# Side-chain replacements in a nanobody against a RelE/ParE family toxin

The target was a type II toxin-antitoxin system RelE/ParE family toxin from Pseudomonadota.

Target sequence: MIFIETPIFTEDVKELLSDEEYAEFQEYLADNPLAGDVIQQTGGLRKVRWSFQGKGKRGSVRIIYYYVTPASQIRLLLIYKKVFKMI

Starting nanobody, numbered sequentially rather than by an antibody scheme: QLQLVESGGGLVQAGGSLRLSCTASGSSNAMGWFRQGPGKEREFVAVISTSRGSTYYVDSVKGRFTISRDNAKNTLYLQMNSLKSEDTAVYYCAAAVFEDDDLNIYWGKGTRVTVSS

In silico complex, binder last:
């Protein structure tokens, strides 16, 4: 499985995930390339939630990606962190 | 509701250029362009981050199309150069808004681009 990052994703992933957390996500998505829900009317964009726990802190990110089947490529477009409600 | 209004589509000869515009009624986290050719599914074309200005393009338009944004006017642009007949499509402006538990995509009504051979 080949991962291709957009510049947008590359900049944001550095702020949101540790190297270890990102490696775990890549392993998960490589084994489950269809895990994300298809975003309708986008020609195959998918969104996936990835939950993680690092250093005793729970977190979650959402990733927008393509899966390019004949090339066995995952193209990582966007990543953002879920905002936890504090009330 | 976030509303998006595209303009700038039309008929152009192959090798020509067009500039599409999209005015947004509110803020978003990323904006982009999609297109839908005759008898095809809508496909991704380009995206720009509203905070960082970073861009990404599908391979078929890379080097020919340029996405940009005027923050003061809340307006997204797509400069399309070296147009090919394969670029004929309805072009849709899209905006991604990151909310609590979800990503919402808002769509414009589209603007038609026809590239004659």
């Amino acid at each position: 499985m080949i991962f291709i990052e957009t510049p947008i994703f590359t900049e944001d992933v550095k702020e949101l995930l540790s190297d270890e957390e990102y490696a775990e996500f890549q392993e998960y998505l490589a084994d489950n390339p269809l895990a994300g829900d298809v975003i309708q009317q986008t020609g195959g964009l998918r969104k996936v939630r990835w939950s993680f726990q690092g250093k005793g802190k729970r977190g979650s990110v959402r990733i927008i990606y393509y899966y390019v089947t004949p090339a066995s490529q995952i193209r990582l477009l966007l990543i953002y962190k879920k905002v936890f409600k504090m009330i | 509701q976030l509303q998006l209004v595209e303009s700038g589509g039309g008929l152009v000869q192959a090798g020509g250029s067009l500039r599409l515009s999209c005015t947004a009624s509110g803020s978003s986290n990323a904006m982009g362009w999609f297109r839908q050719g005759p008898g095809k599914e809508r496909e991704f074309v380009a995206v720009i981050s509203t905070s960082r200005g970073s861009t990404y393009y599908v391979d078929s338009v890379k080097g020919r199309f340029t996405i940009s944004r005027d923050n003061a006017k809340n307006t997204l642009y797509l400069q399309m150069n070296s147009l090919k007949s394969e670029d004929t499509a309805v072009y849709y402006c899209a905006a991604a808004v990151f909310e609590d538990d979800d990503l919402n995509i808002y769509w414009g009504k589209g603007t038609r681009v026809t590239v004659s051979s």

All structures and outcomes here were computed predictions, and none was tested by experiment.

## Candidate 1: A30Y and D100G

Binder A30, which grazed target L78, became tyrosine, and D100, salt-bridged to target K85, became glycine. The prediction was that the pair strengthened binding, and this candidate became the template, the design on which further replacements were made.

Y30 packed against target L78, while G100 gave up the salt bridge. Binder R52 gained a salt bridge to target E11, and binder D101 met target K82. The larger ring may have covered the leucine better, but neither replacement was tried alone.

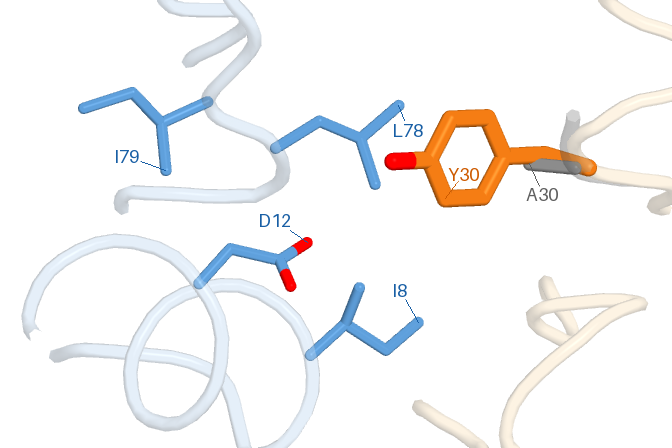
A30Y near target I8, D12, L78 and I79, with the old side chain gray, the new one orange and target residues blue. Only one of the repeated predictions is pictured each time, with dashes for its possible hydrogen bonds; a bond that most other predictions lack is treated as absent in the text.

## Candidate 2: D101Q

Binder D101, which rested against target K82, became glutamine. Predicted binding came out about equal to the template's, so the template stayed.

Q101 only brushed target R62, K82 and V83, while binder D102 picked up a salt bridge to target R62. That neighboring acid may have compensated for the lost charge.

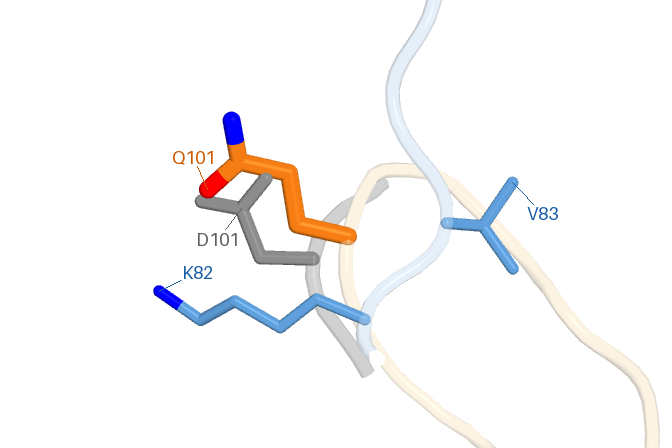
D101Q beside target K82 and V83.

## Candidate 3: Y30V, S54K and L103Y

Before these replacements, binder Y30 lay against target L78, S54 hydrogen-bonded to target E11, and L103 contacted target Y80. The combination was expected to weaken binding and was dropped.

V30 still reached target L78, K54 traded the hydrogen bond for packing against target P7 and I8, and Y103 spread over target I39, K47 and Y80. The lost bond or a poorer fit of the tyrosine could have contributed.

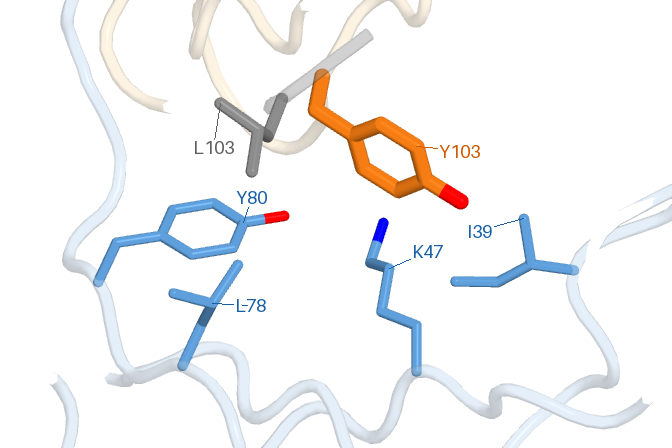
L103Y among target I39, K47, L78 and Y80.

## Candidate 4: R52M and Y56K

Methionine replaced binder R52, which formed salt bridges with target E11, D12 and E15. Lysine replaced Y56, which lay on target T6 and L77 and hydrogen-bonded to target R75. Predicted binding worsened sharply, and neither was kept.

The complex could not be modelled reliably, so the new contacts were unknown. Removing a positive charge from the acidic helix and adding one near target R75 were both plausible costs.

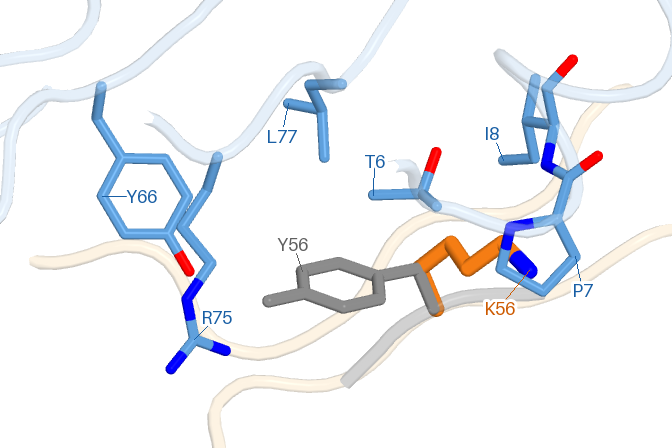
Y56K laid onto the earlier design's pose, near target T6, P7, R75 and L77.

## Candidate 5: F98I

Binder F98, packed against target Y80 and V83, became isoleucine. In this variant the binder's modelled hold on the target was stronger, and it became the template.

I98 kept both partners. Binder V47 gained contact with target I8, while D101 lost its packing against target K82. The smaller branched side chain may have fitted more easily, though the contacts gave no clear explanation.

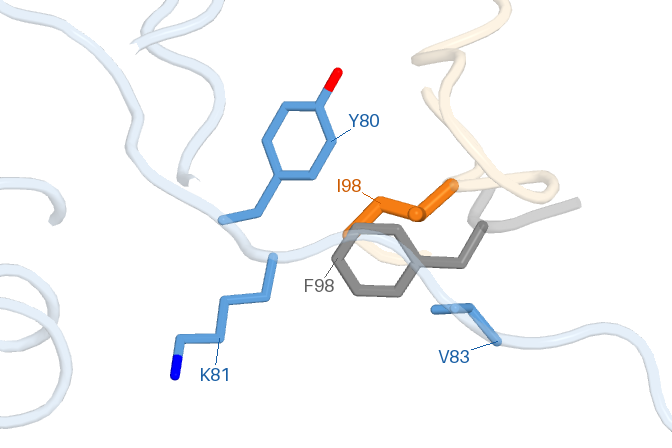
F98I beside target Y80, K81 and V83.

## Candidate 6: S54T and D102N

Binder S54, hydrogen-bonded to target E11, became threonine, and D102, salt-bridged to target K47, became asparagine. The prediction was that binding stayed about the same, and the template was retained.

T54 kept the hydrogen bond and added packing against target P7, I8 and E11. N102 lost the salt bridge, and binder Y56 lost its bond to target R75. Gains and losses may have cancelled.

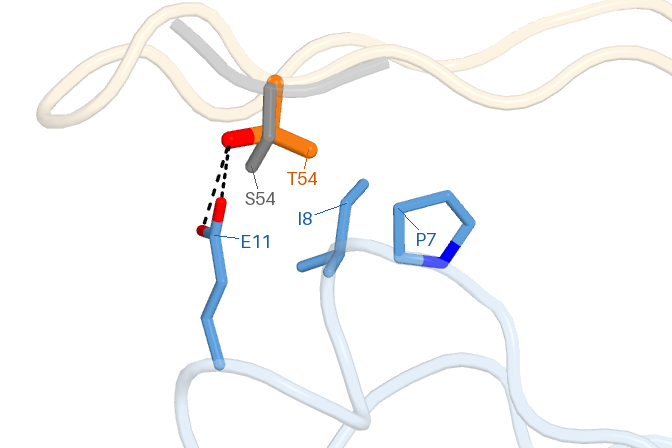
S54T against target P7, I8 and E11.

## Candidate 7: Y56N and G100D

Asparagine replaced binder Y56, which covered target T6 and P7 and bonded to target R75. Aspartate replaced G100, which shared a backbone hydrogen bond with target V83. Computed binding came out far weaker than for the template, and the pair was discarded.

D100 preserved the backbone bond, and N56 still touched target T6 and P7 without bonding to R75. Loss of the large ring seemed the likelier cause, although it was not isolated.

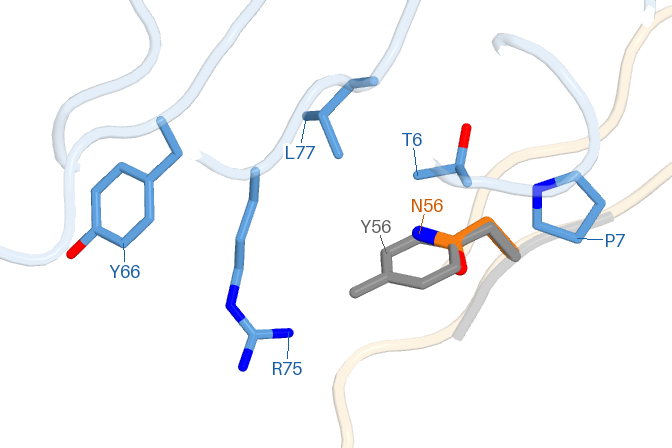
Y56N near target T6, P7, Y66, R75 and L77.

## Candidate 8: E99D

Binder E99, which had no lasting target contact, was shortened to aspartate. This was expected to leave binding as it was, and was not adopted.

D99 only skimmed target K85. Exchanging one acid for another at the interface's edge probably altered little.

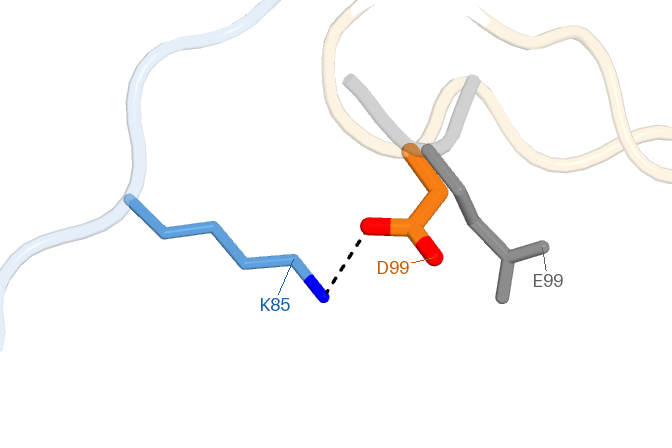
E99D near target K85.

## Candidate 9: Y56Q

Glutamine alone replaced binder Y56, the partner of target T6, P7 and R75. Predicted binding worsened greatly, so tyrosine stayed.

Q56 retained only target T6, and binder V47 slipped off target I8. This single replacement tied the loss to position 56, where a flexible amide apparently could not stand in for a broad, rigid ring.

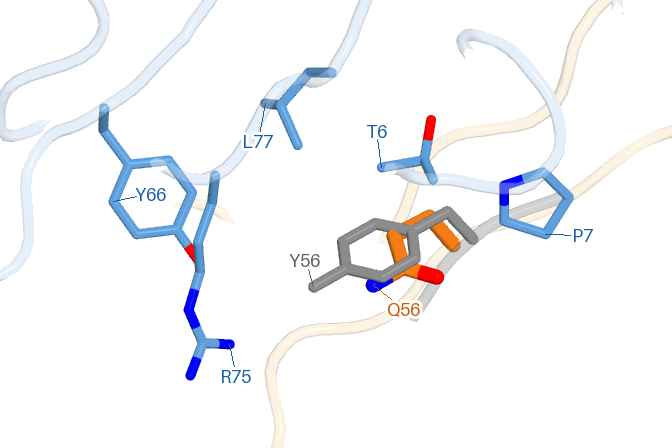
Y56Q near target T6, P7, Y66, R75 and L77.

## Candidate 10: R52Y, I98F and D101Y

In the template, binder R52 paired with target D12 and E15, I98 lay against target Y80 and V83, and D101 paired with target R62. With all three replaced, the modelled hold was far weaker, and the candidate was dropped.

Y52 merely grazed target E11 and D12, F98 kept the same partners, and Y101 leaned on target K82. Binder G100 also lost its backbone bond to target V83. Giving up salt bridges at two sites probably contributed, as may the reversal of F98I.

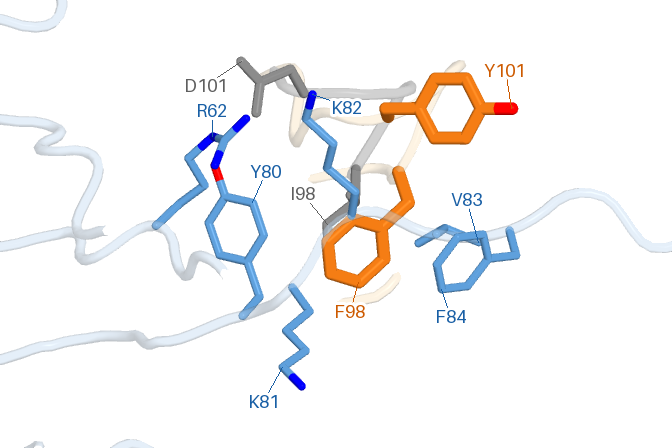
D101Y and I98F near target R62, Y80, K82 and V83.

## Candidate 11: Y56N and D102E

Binder Y56, in contact with target T6, P7 and R75, became asparagine, and D102, paired with target K47, became glutamate. The prediction was much weaker binding, and the template stood.

E102 preserved the salt bridge, whereas N56 held only target T6. In light of Y56Q, the missing tyrosine was the likely cause.

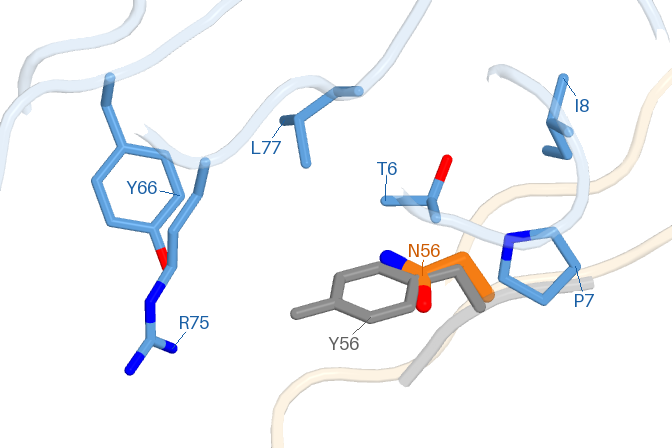
Y56N near target T6, P7, I8, R75 and L77.

## Candidate 12: S49K, S54T and D102N

Binder S49, which only brushed target I8, became lysine. S54, bonded to target E11, and D102, paired with target K47, again became threonine and asparagine. Predicted binding came out stronger than for the template, and all three were carried forward.

K49 packed along target I8 and formed a salt bridge with target D12. T54 and N102 behaved as in candidate 6, and binder Y56 again lost its bond to target R75. Since that pair had been neutral on the same template, the gain pointed to S49K, at least in their company. Lysine plausibly suited this helix by offering both a hydrocarbon stem and a positive tip.

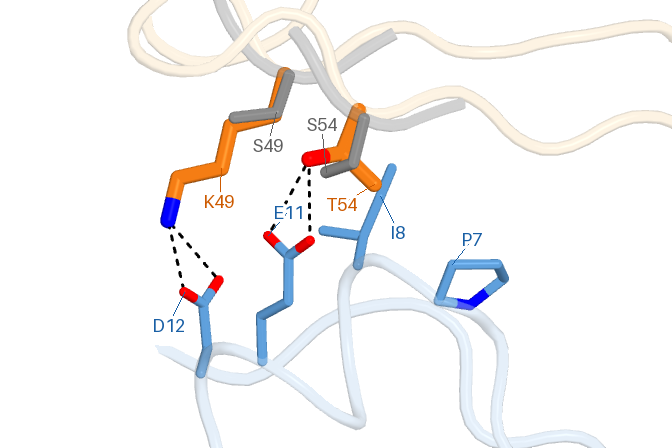
S54T and S49K against target P7, I8, E11 and D12.

## Candidate 13: A96L

Binder A96, without a persistent target contact, became leucine. The replacement was expected to leave binding about as it was, and alanine was retained.

L96 just reached target L78, probably too lightly to matter. Binder Y56 regained its bond to target R75 with no evident benefit.

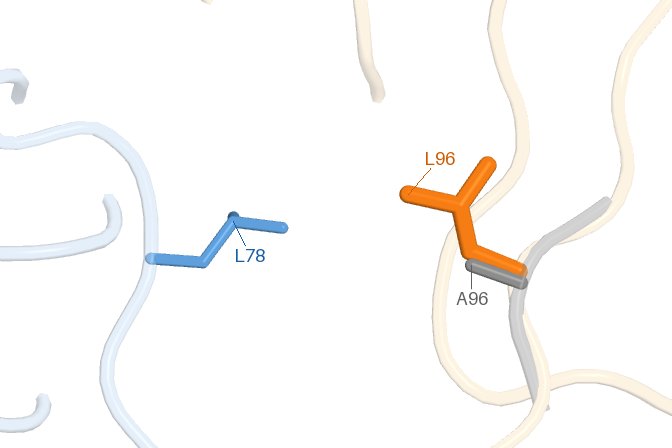
A96L near target L78.

## Candidate 14: Y56L and D101S

Leucine replaced binder Y56, which lay on target T6, P7 and L77, and serine replaced D101, the salt-bridge partner of target R62. Computed binding worsened steeply, and both were discarded.

L56 kept target T6 and L77 but not P7, S101 made only glancing contacts, and binder F34 lost target L45. Hydrophobicity alone seemed insufficient at position 56, though the lost salt bridge could also have mattered.

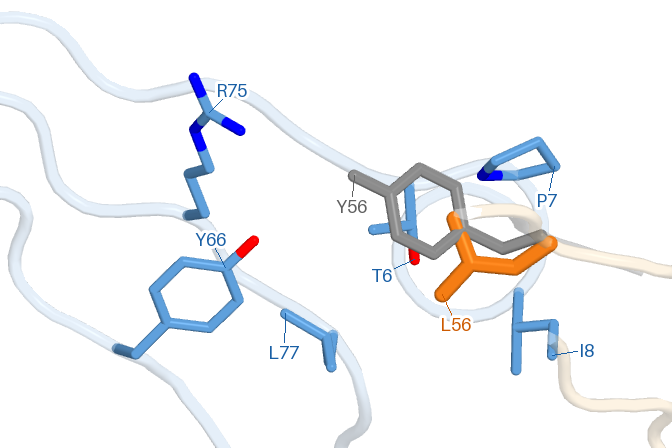
Y56L near target T6, P7, R75 and L77.

## Candidate 15: T50V

Binder T50, which made no consistent target contact, became valine. In this variant the predicted hold was essentially unchanged, and the template stayed.

V50 did not engage the target either, which probably explained why swapping a hydroxyl for a methyl mattered little.

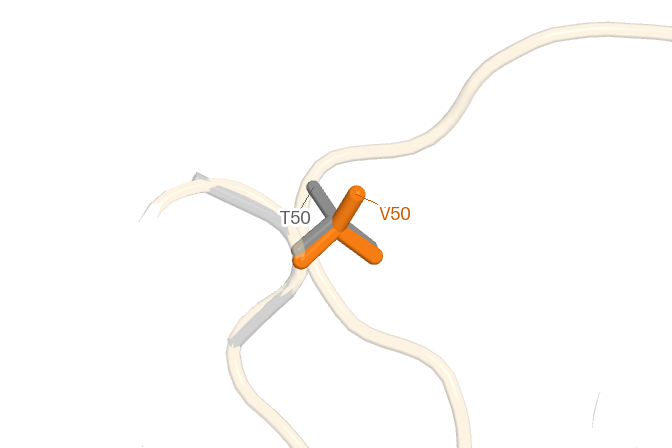
T50V, with no target residue close enough to be drawn.

## Candidate 16: D101W and N102F

Aromatic residues replaced binder D101, paired with target R62, and N102, lightly touching target K47 and Y80. The prediction was that they weakened binding, and neither was kept.

W101 packed against target S60, K81 and K82 and made a backbone hydrogen bond with target Y80, which F102 only skimmed. The added packing apparently did not repay replacing polar residues beside this basic patch.

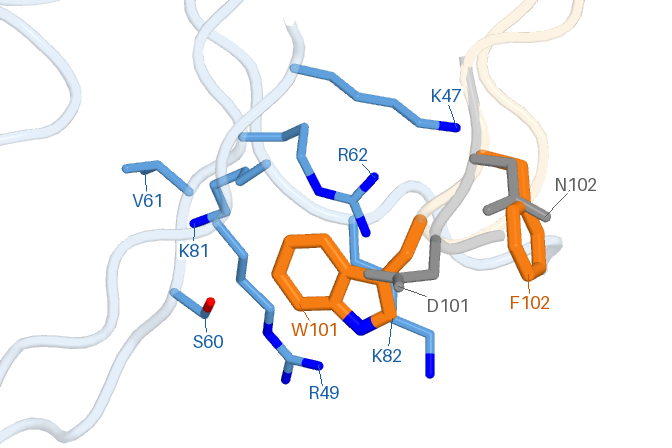
D101W and N102F near target K47, S60, R62, K81 and K82.

## Candidate 17: V47I, T55S and Y56R

Before replacement, binder V47 grazed target I8, T55 grazed target P7 and I8, and Y56 covered target T6, P7 and L77. Modelled binding came out far weaker than for the template, which was retained.

I47 reached target L78, S55 stayed peripheral, and R56 kept target T6 and P7 but lost L77. Removing the ring and placing a positive charge near target R75 was the most plausible cause.

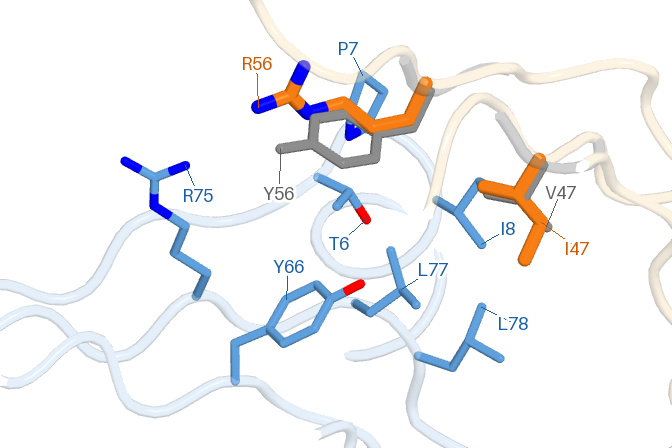
Y56R and V47I near target T6, P7, R75, L77 and L78.

## Candidate 18: L103N

Binder L103, which packed against target I64 and Y80 and made a backbone hydrogen bond to the latter, became asparagine. This was expected to weaken binding, so leucine stayed.

N103 touched target K47 and Y80 and hydrogen-bonded to Y80, but lost target I64. Binder D101 gained a salt bridge to target K82. The polar contacts seemingly could not make up for the nonpolar packing.

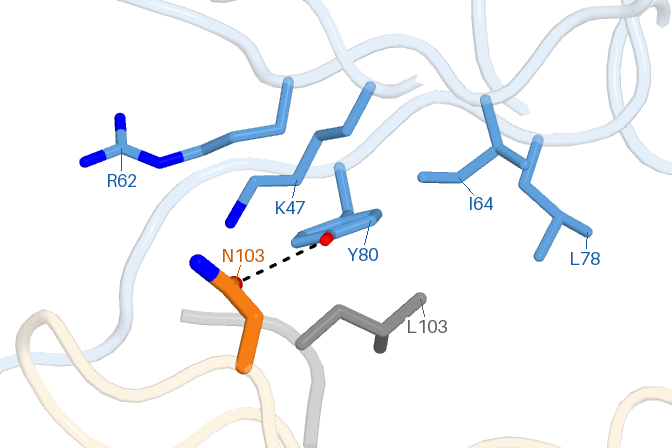
L103N among target K47, R62, I64, L78 and Y80.

## Candidate 19: Y30S, T55I and L103W

In the template, binder Y30 rested on target L78, T55 brushed target P7 and I8, and L103 engaged target I64 and Y80. With the three replacements, predicted binding worsened greatly, and none was adopted.

S30 nearly lost target L78, I55 remained marginal, and binder K49 came off target I8. W103 contacted target I39, I64, L78 and Y80 but lacked the backbone bond. Its bulk may have displaced the loop, though shrinking Y30 could also have contributed.

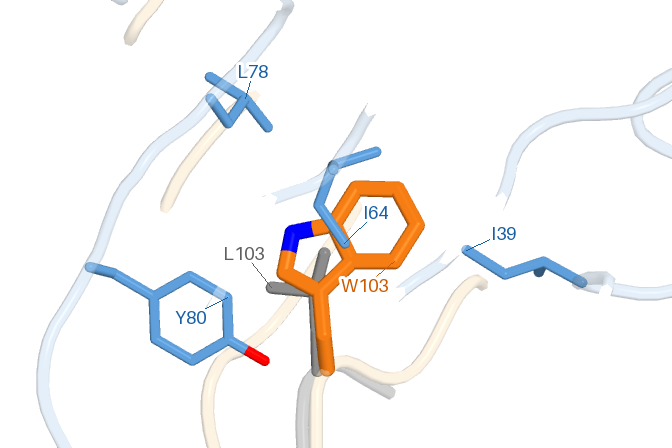
L103W among target I39, I64, L78 and Y80.

## The final design

Candidate 12 was the best overall, carrying A30Y, S49K, S54T, F98I, D100G and D102N. It was predicted to bind far better than the starting nanobody, with moderate confidence in the modelled interface.

Final sequence: QLQLVESGGGLVQAGGSLRLSCTASGSSNYMGWFRQGPGKEREFVAVIKTSRGTTYYVDSVKGRFTISRDNAKNTLYLQMNSLKSEDTAVYYCAAAVIEGDNLNIYWGKGTRVTVSS

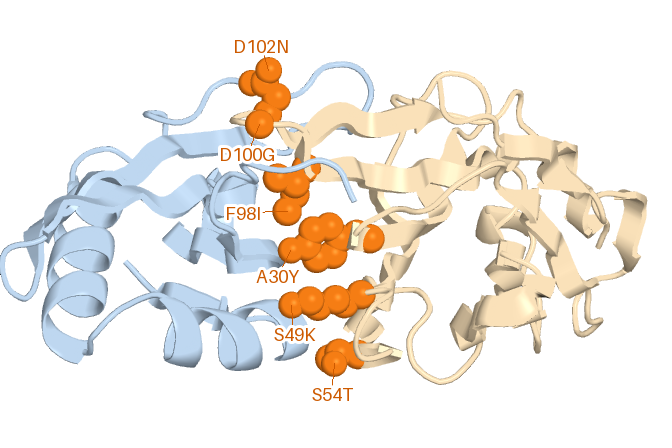
The whole final complex, with the target pale blue, the binder pale orange and the side chains that differ from the start as orange spheres.

## What this target wants from a binder

The predictions favored positive side chains facing the target's acidic helix, with binder K49 at target D12 and binder R52 at target E11, D12 and E15. Serine or threonine at binder position 54 supplied a hydrogen bond to target E11. Nearby, they favored binder Y56 over target T6, P7 and L77. Every candidate that replaced it fared far worse, and its ring seemed more important than its hydrogen bond, which came and went without clear effect.

Around target I64, L78, Y80 and V83, the favored design used binder Y30 and the medium-sized aliphatic residues I98 and L103, with backbone hydrogen bonds at binder G100 and L103. Binder D101 paired with target R62, although glutamine was tolerated on an earlier template, and position 102 did not need a charge. Binder F34, R42, D59 and W107 also contacted the target but were never varied.

The predictions argued against replacing binder Y56 or making L103 polar. Less directly, because those replacements came in combinations, they disfavored removing the charge at binder position 52 and putting bulky aromatics at positions 101 to 103. The replacements at positions 50, 96 and 99, which scarcely met the target, offered no predicted gain.